# Edits to a minibinder against 5-formyltetrahydrofolate cyclo-ligase

An arginine projected from a loop beside the terminal strand of the target, 5-formyltetrahydrofolate cyclo-ligase from Pseudanabaenaceae. A 63-residue minibinder was modelled against this site. All structures and binding effects described here came from prediction, not experiment.

Target sequence: MEAVLQKKSLRRDAIASRQAIPPDIWQRHSQSICQHLAQWQIFQQAQVVLAYQSFCQEPDLSDLWQKFPDKIWGFPRCVGKDLVWHQVNIFELQASHEACMDIGSLGIKEPCPQLPEIDLEQVDMIFVPAVACDRTGYRLGYGGGFYDRWLSDQTGDKVGIIFADYFLAQLPHEDWDVPMQAICTELGIFEVI

Starting binder: MDLKELIEIIEELLESGNYKFSIDYIFKDPDRDKYNRIYFDYPDGDEETVREIIEFLKRLLEV

Here is the predicted structure of the unmutated complex.
Amino acid sequence: MEAVLQKKSLRRDAIASRQAIPPDIWQRHSQSICQHLAQWQIFQQAQVVLAYQSFCQEPDLSDLWQKFPDKIWGFPRCVGKDLVWHQVNIFELQASHEACMDIGSLGIKEPCPQLPEIDLEQVDMIFVPAVACDRTGYRLGYGGGFYDRWLSDQTGDKVGIIFADYFLAQLPHEDWDVPMQAICTELGIFEVI
Amino acid sequence: MDLKELIEIIEELLESGNYKFSIDYIFKDPDRDKYNRIYFDYPDGDEETVREIIEFLKRLLEV
């Protein structure tokens, strides 16, 4: 079976399984992920962190940025096929999501375009959403290619965020796919050295 | 050190009833000439969590 067909089947099955997770379990696993990241020395030392707003039952990282509002947090906005990253003040986000965020074309929350852009050369850590990850650091995305196209140019630590059931031994991957430096699940942190 | 040795270490915790633990473990990837590092930190762990970790690590060995 070709890698493209394997990816499509795996993506479909993983998304369906994740959407079936009961909300209380989803919340507890998200909280565990945030706890592991909060205790991780590499994250504690990071000043500029890029994150994502949860979509389609992705792990929710909001407890993490609420706990560390003094870090510089960046969130992505889709512009064509590219990502533009804006700094979001966490205190303002807590006070009113609608003051900082718009609803994008796919129903995903995006930072308002007027917010300051992140200086990408200063980014220490990038939390990357995924459908699945493997032991060698590769991730399976949603198929739109936004992170895939963007990540190859980034030097910050790339951290895949998934639930443990979607952390696999091996994924099909292409030579141009960008591996993660670490993967965090509700069970702990796995670094790819 | 390899991933199988880590599984054995965690299985010994399960057998001895030591569900509260912290592990920082470096191992050679079974399929690559590279290393991995895994952190488990469970000061308030329980038997169910230890069993989940064992099953998770065993799944990582599968292809």

The binder's second strand paired with the target's I189, E191 and I193 through backbone hydrogen bonds. Its second helix lay against the target's A164, F167, L187 and F190, and its loop residues D29 and D31 formed salt bridges with the arginine, R135.

## Step 1: K34R+N36M

Binder K34 grazed the target's I193, and binder N36 packed on F190. The variant was expected to bind more weakly than the starting design and was dropped. R34 hydrogen-bonded to the target's T136 backbone and M36 lay against R135. Binder F27 and L60 lost F190 while F40 and F56 gained it, a rearrangement with no obvious net cost.

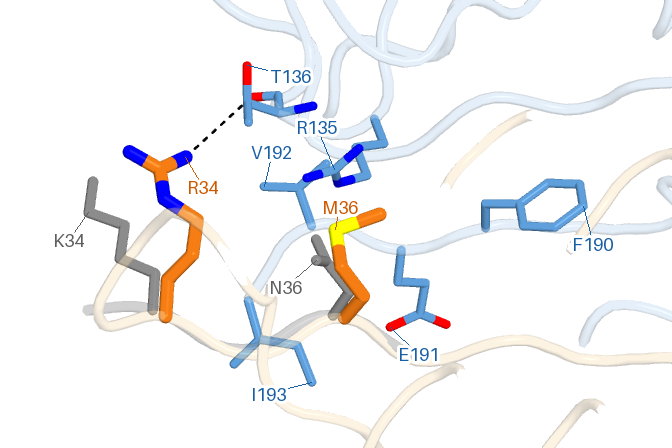
K34R and N36M near target R135, T136 and F190, with old side chains gray, new ones orange and target residues blue. Dashes in these pictures mark polar contacts in a single prediction; the discussion ignores those that don't recur across predictions.

## Step 2: P30T+E52M

P30, in a binder loop, rested on the target's R135, while helical E52 only brushed L187. The predicted outcome was a loss of binding, so the starting design stood. M52 packed on L187, but T30 made no steady contact. Removing the rigid proline may have loosened the loop.

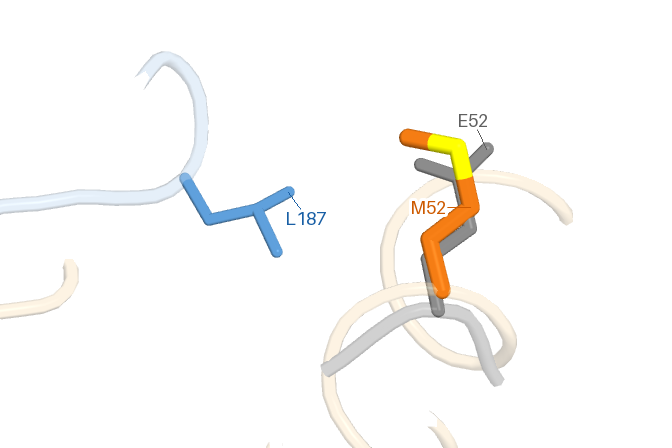
E52M beside target L187.

## Step 3: N36E+D41N

On the binder's second strand, N36 packed on the target's F190, and D41 lay at the fringe of target H36 and Q39. The variant outperformed the starting design in the prediction and became the best design so far. E36 kept F190 and formed a salt bridge with R135, although binder D31 lost its own. N41 hydrogen-bonded to target Q39. Either new polar contact could have contributed.

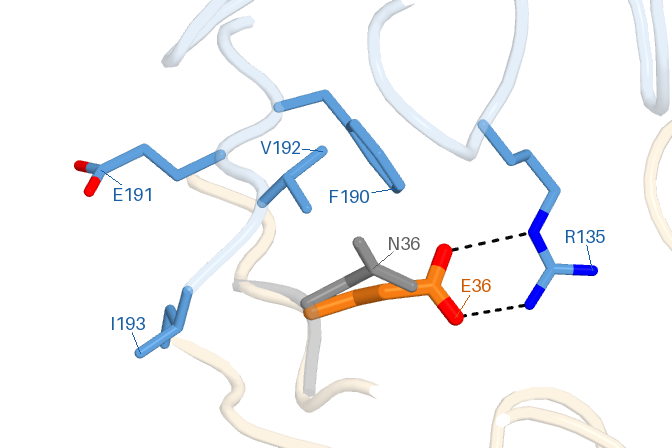
N36E with target R135 and F190.

## Step 4: E36D+L60D

Binder E36 spanned the target's R135 and F190. Binder L60, on the second helix, packed on R135, F167 and L168, with a backbone hydrogen bond to R135. The edits yielded a far weaker predicted grip than the best design so far and were discarded. No reliable bound arrangement emerged, so the new contacts were unknown. A carboxylate at position 60 plausibly suited the hydrophobic patch poorly.

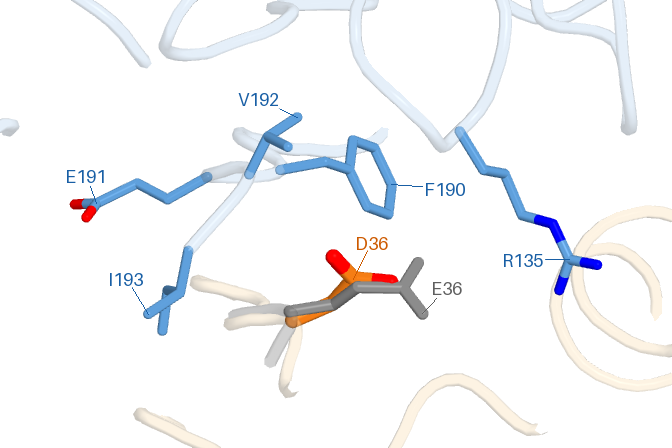
E36D in relation to target R135 and F190.

## Step 5: Y39I+V63P

Binder Y39 paired its backbone with the target's I189, packed on target W40, I189 and E191, and hydrogen-bonded to E191. Terminal V63 skimmed the target's Q170. The variant was expected to bind more tightly and became the best design so far. I39 kept only the I189 contacts, P63 grazed A169, and binder R37 gained a salt bridge with E191. Isoleucine favors strands and may also have freed E191 for that bridge, though the proline's share was unknown.

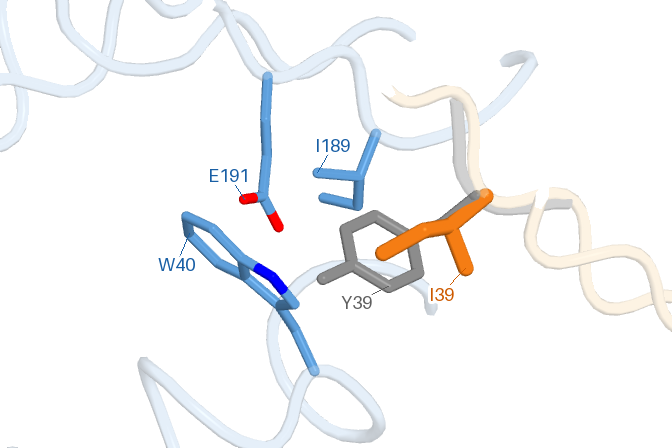
Y39I with target W40, I189 and E191.

## Step 6: R32W+Y42Q

Binder R32 hydrogen-bonded to the target's T136 and lay against the like-charged R135. Binder Y42 hydrogen-bonded to the L187 backbone. The computed outcome was a large loss of binding, and neither edit was kept. W32 packed on R135 and T136 without the hydrogen bond, while Q42 preserved the bond to L187. Losing the tyrosine ring or crowding the loop might have been responsible.

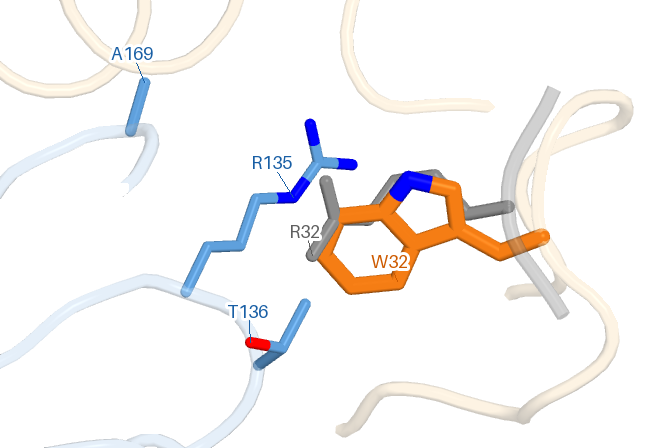
R32W near target R135 and T136.

## Step 7: L3I+L60H

L3, on the binder's first helix, scarcely reached the target's R135, whereas L60 sat against R135, F167 and L168. As modelled, the variant fell far short of the best design so far and was dropped. I3 packed on R135, and H60 retained the leucine's contacts and added a hydrogen bond to the F167 backbone. The contacts did not explain the loss, but, as in step 4, a polar group had entered a largely hydrophobic patch.

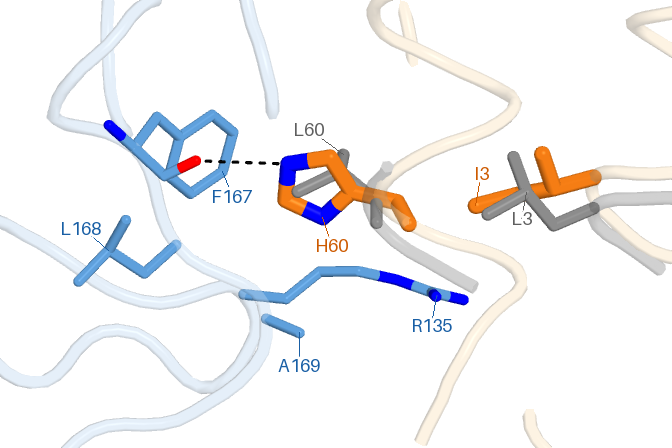
L3I and L60H with target R135, F167 and L168.

## Step 8: Y35P+F56W

Binder Y35 packed on and paired its backbone with the target's I193, and binder F56 rested on A164, F167 and L187. The pair yielded a less firm predicted grip and was not retained. Both new residues kept those contacts, but binder R59 lost its hydrogen bond to A164, and L60 lost L168. The bulkier tryptophan may have displaced the helix, or the proline strained the strand.

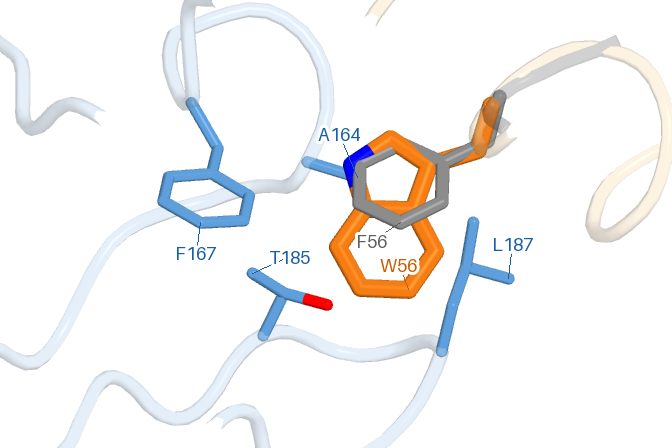
F56W against target A164, F167 and L187.

## Step 9: E36F+I39S

Binder E36 engaged the target's R135 and F190, and binder I39 packed on I189. The variant was expected to bind far more weakly than the best design so far, which therefore stood. F36 touched T136, F190 and V192 but not R135, although binder D31 regained its salt bridge there. S39 kept the backbone pairing but lost the packing. A rigid ring at 36 and a small polar residue at 39 were both plausible causes.

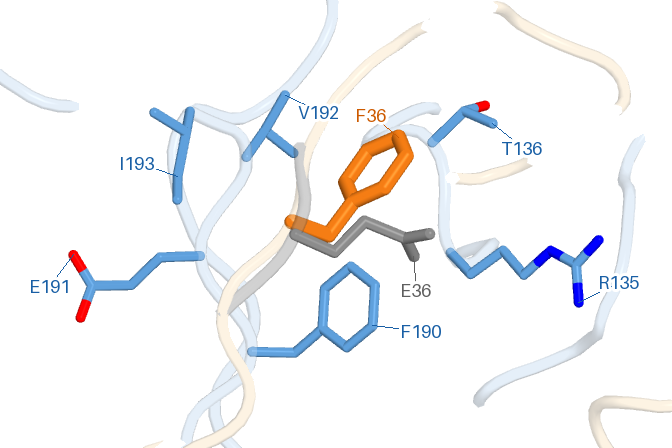
E36F among target R135, T136, F190 and V192.

## Step 10: F40A+Y42E

Binder F40 packed on the target's L187, and Y42 hydrogen-bonded to that residue's backbone. The predicted outcome was a steep drop in binding, and the edits were discarded. A40 hardly reached the target, E42 bonded to target H36 instead, and binder I39 stopped packing on I189. Removing both rings probably left this end of the strand poorly anchored.

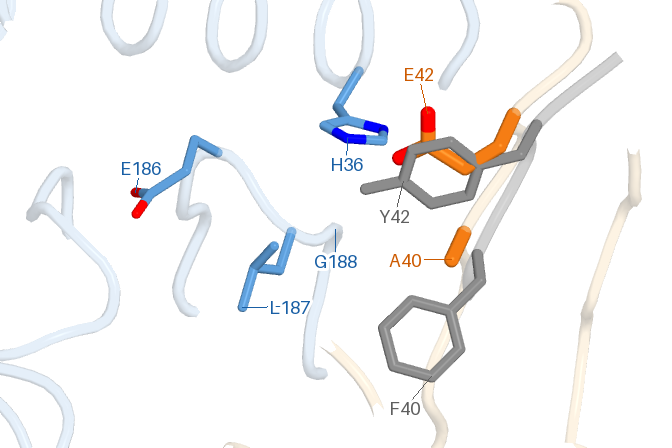
F40A and Y42E near target H36 and L187.

## Step 11: E36M+F56L

Binder E36 formed a salt bridge with the target's R135 and packed on F190, while F56 lay on A164, F167 and L187. The variant was predicted to outperform the best design so far and replaced it. M36 packed on both R135 and F190, L56 exchanged A164 for F190, and binder D31 resumed its salt bridge with R135. Closer hydrophobic packing around F190 was a likely reason. M36 had accompanied a loss in step 1, where it missed F190, so its effect may have depended on the other edits.

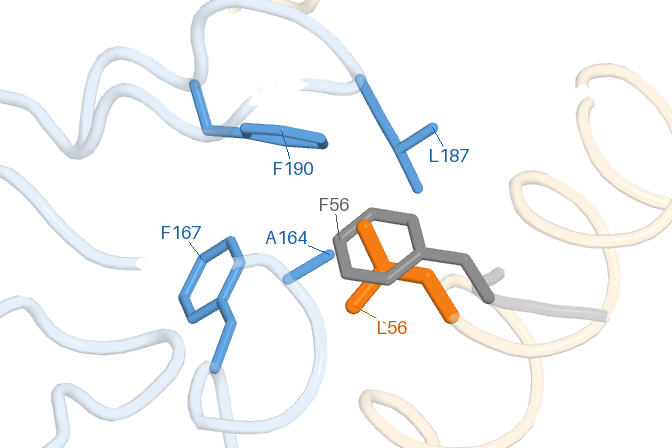
F56L with target A164, F167, L187 and F190.

## Step 12: K34R+Y42H

Binder K34 grazed the target's I193. Y42 now packed on L187 and hydrogen-bonded to the backbones of E186 and L187. The edits yielded a much weaker modelled grip and were dropped. R34 remained peripheral, and H42 kept L187 but lost E186, perhaps because it was shorter. K34R had also featured in the loss at step 1, so it could not be excluded as a cause.

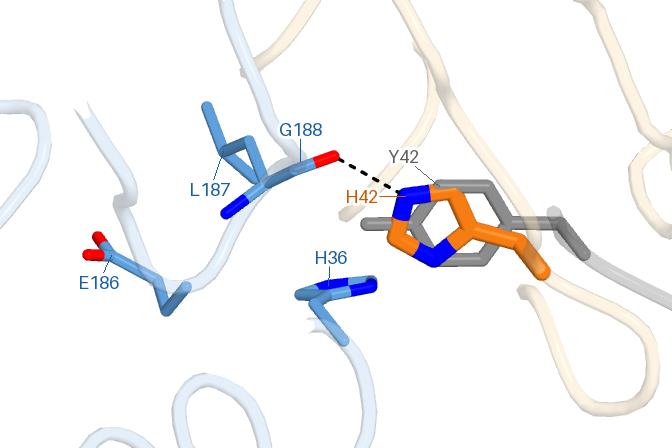
Y42H near target E186 and L187.

## Step 13: D29H+R51E

Binder D29 formed a salt bridge with the target's R135, and helical R51 had no steady target contact. The variant was expected to bind about as tightly as the best design so far, which was retained. H29 packed on R135 and hydrogen-bonded to its backbone, while E51 stayed clear of the target. These contacts, with a new backbone bond from binder E62 to R135, may have offset the lost salt bridge.

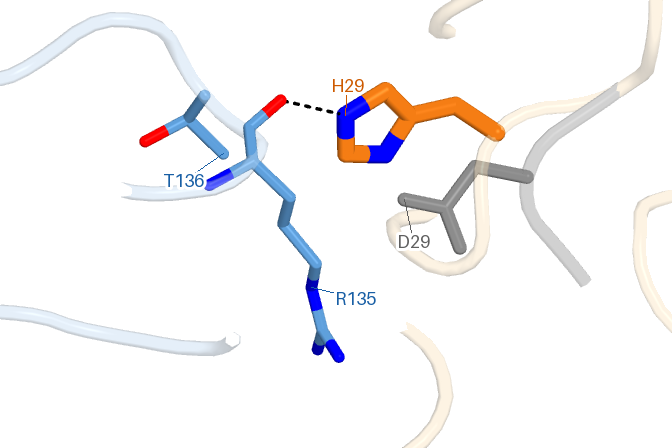
D29H beside target R135 and T136.

## Step 14: D29H+P30E

Binder D29 was paired with the target's R135, while its neighbor P30 no longer touched the target consistently. The computed outcome was a loss of binding, and the variant was set aside. H29 only packed on R135, E30 found no partner, and binder D31 also lost its salt bridge. Because D29H had been tolerated alongside R51E, the comparison pointed toward P30E, consistent with proline shaping this loop.

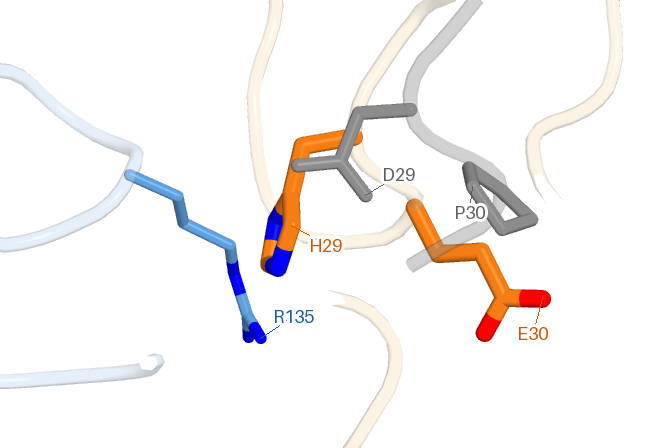
D29H and P30E near target R135.

## Step 15: I38G+L56I

Binder I38 packed on the target's F190, and L56 on F167, L187 and F190. The variant underperformed the best design so far in the prediction and was not kept. I56 retained those contacts and added A164, but G38 had almost no contact, and binder N41 lost its bond to target Q39. Glycine probably uncovered F190 and loosened the strand, although isoleucine may also have suited the helix less well.

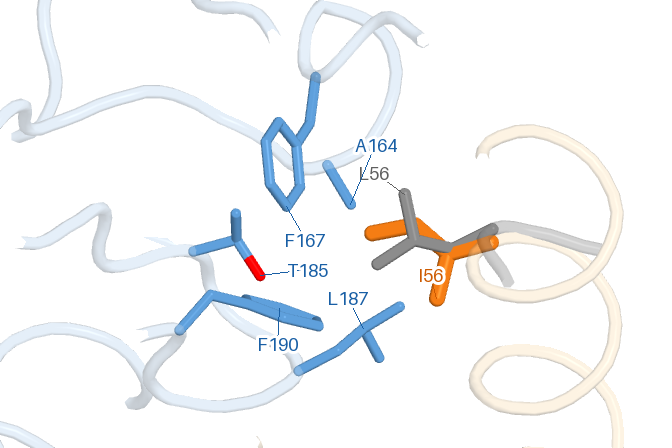
L56I against target A164, F167, L187 and F190.

## Step 16: R32E+E52L

Binder R32 packed on the target's T136 close to the positive R135, and E52 packed on L187. The edits yielded a weaker predicted grip and were dropped. E32 and L52 kept that packing, but E32 formed no salt bridge with R135, and binder I26 and Y35 stopped packing on I193. Removing the like charge was evidently not enough to improve this variant, and the cause of the loss remained unclear.

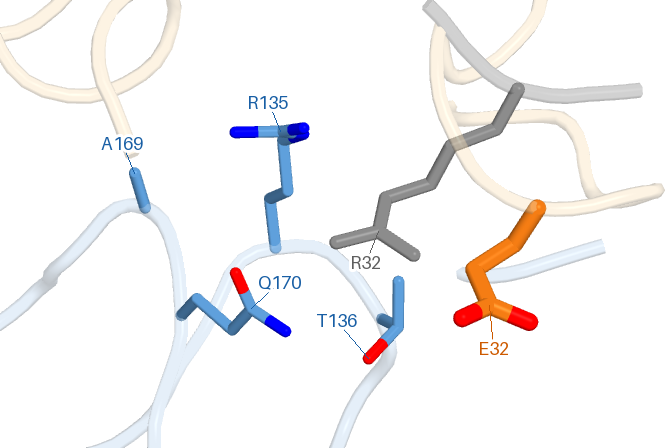
R32E near target R135 and T136.

## Final design and target preferences

The best design overall came from step 11. It differed from the start by N36M+Y39I+D41N+F56L+V63P and was predicted to bind far better, with a confidently modelled interface.

Final binder: MDLKELIEIIEELLESGNYKFSIDYIFKDPDRDKYMRIIFNYPDGDEETVREIIELLKRLLEP

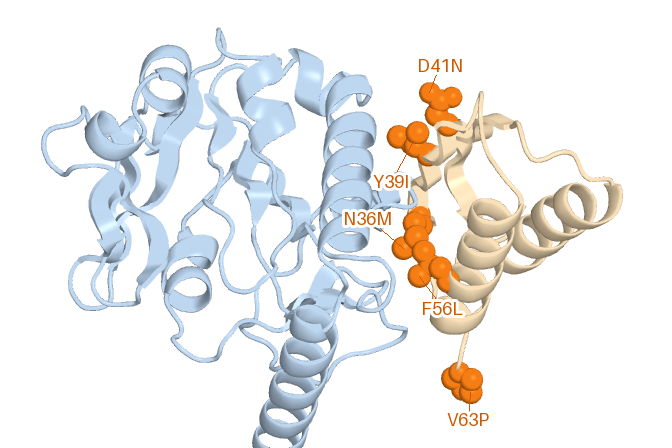
The final complex, with the target pale blue, the binder pale orange and side chains that differ from the start as orange spheres.

Edits were tested only in pairs, so preferences at single positions remained inferences. The predictions favored a binder strand paired, through positions 35, 37 and 39, with the target's I193, E191 and I189. Its side chains suited their partners when they were isoleucine at 38 and 39, arginine at 37 opposite E191, and asparagine at 41 opposite target Q39. Binder position 36 did best with a long, flexible side chain, methionine or glutamate, that reached both R135 and F190.

On the target's hydrophobic patch of F167, L168, L187 and F190, the predictions favored binder leucines at 56 and 60, with F40 and Y42 covering L187. Around the target's R135, they favored an acidic binder loop that retained P30, although the D29 salt bridge appeared replaceable.

Changes to avoid, judging by the predicted losses, were polar residues at binder position 60, replacement of Y42 or P30, small residues at 38 to 40, and bulky rings introduced at 32, 36 or 56. Variants with arginine at 34 or a hydrophobic residue at 52 also fared worse.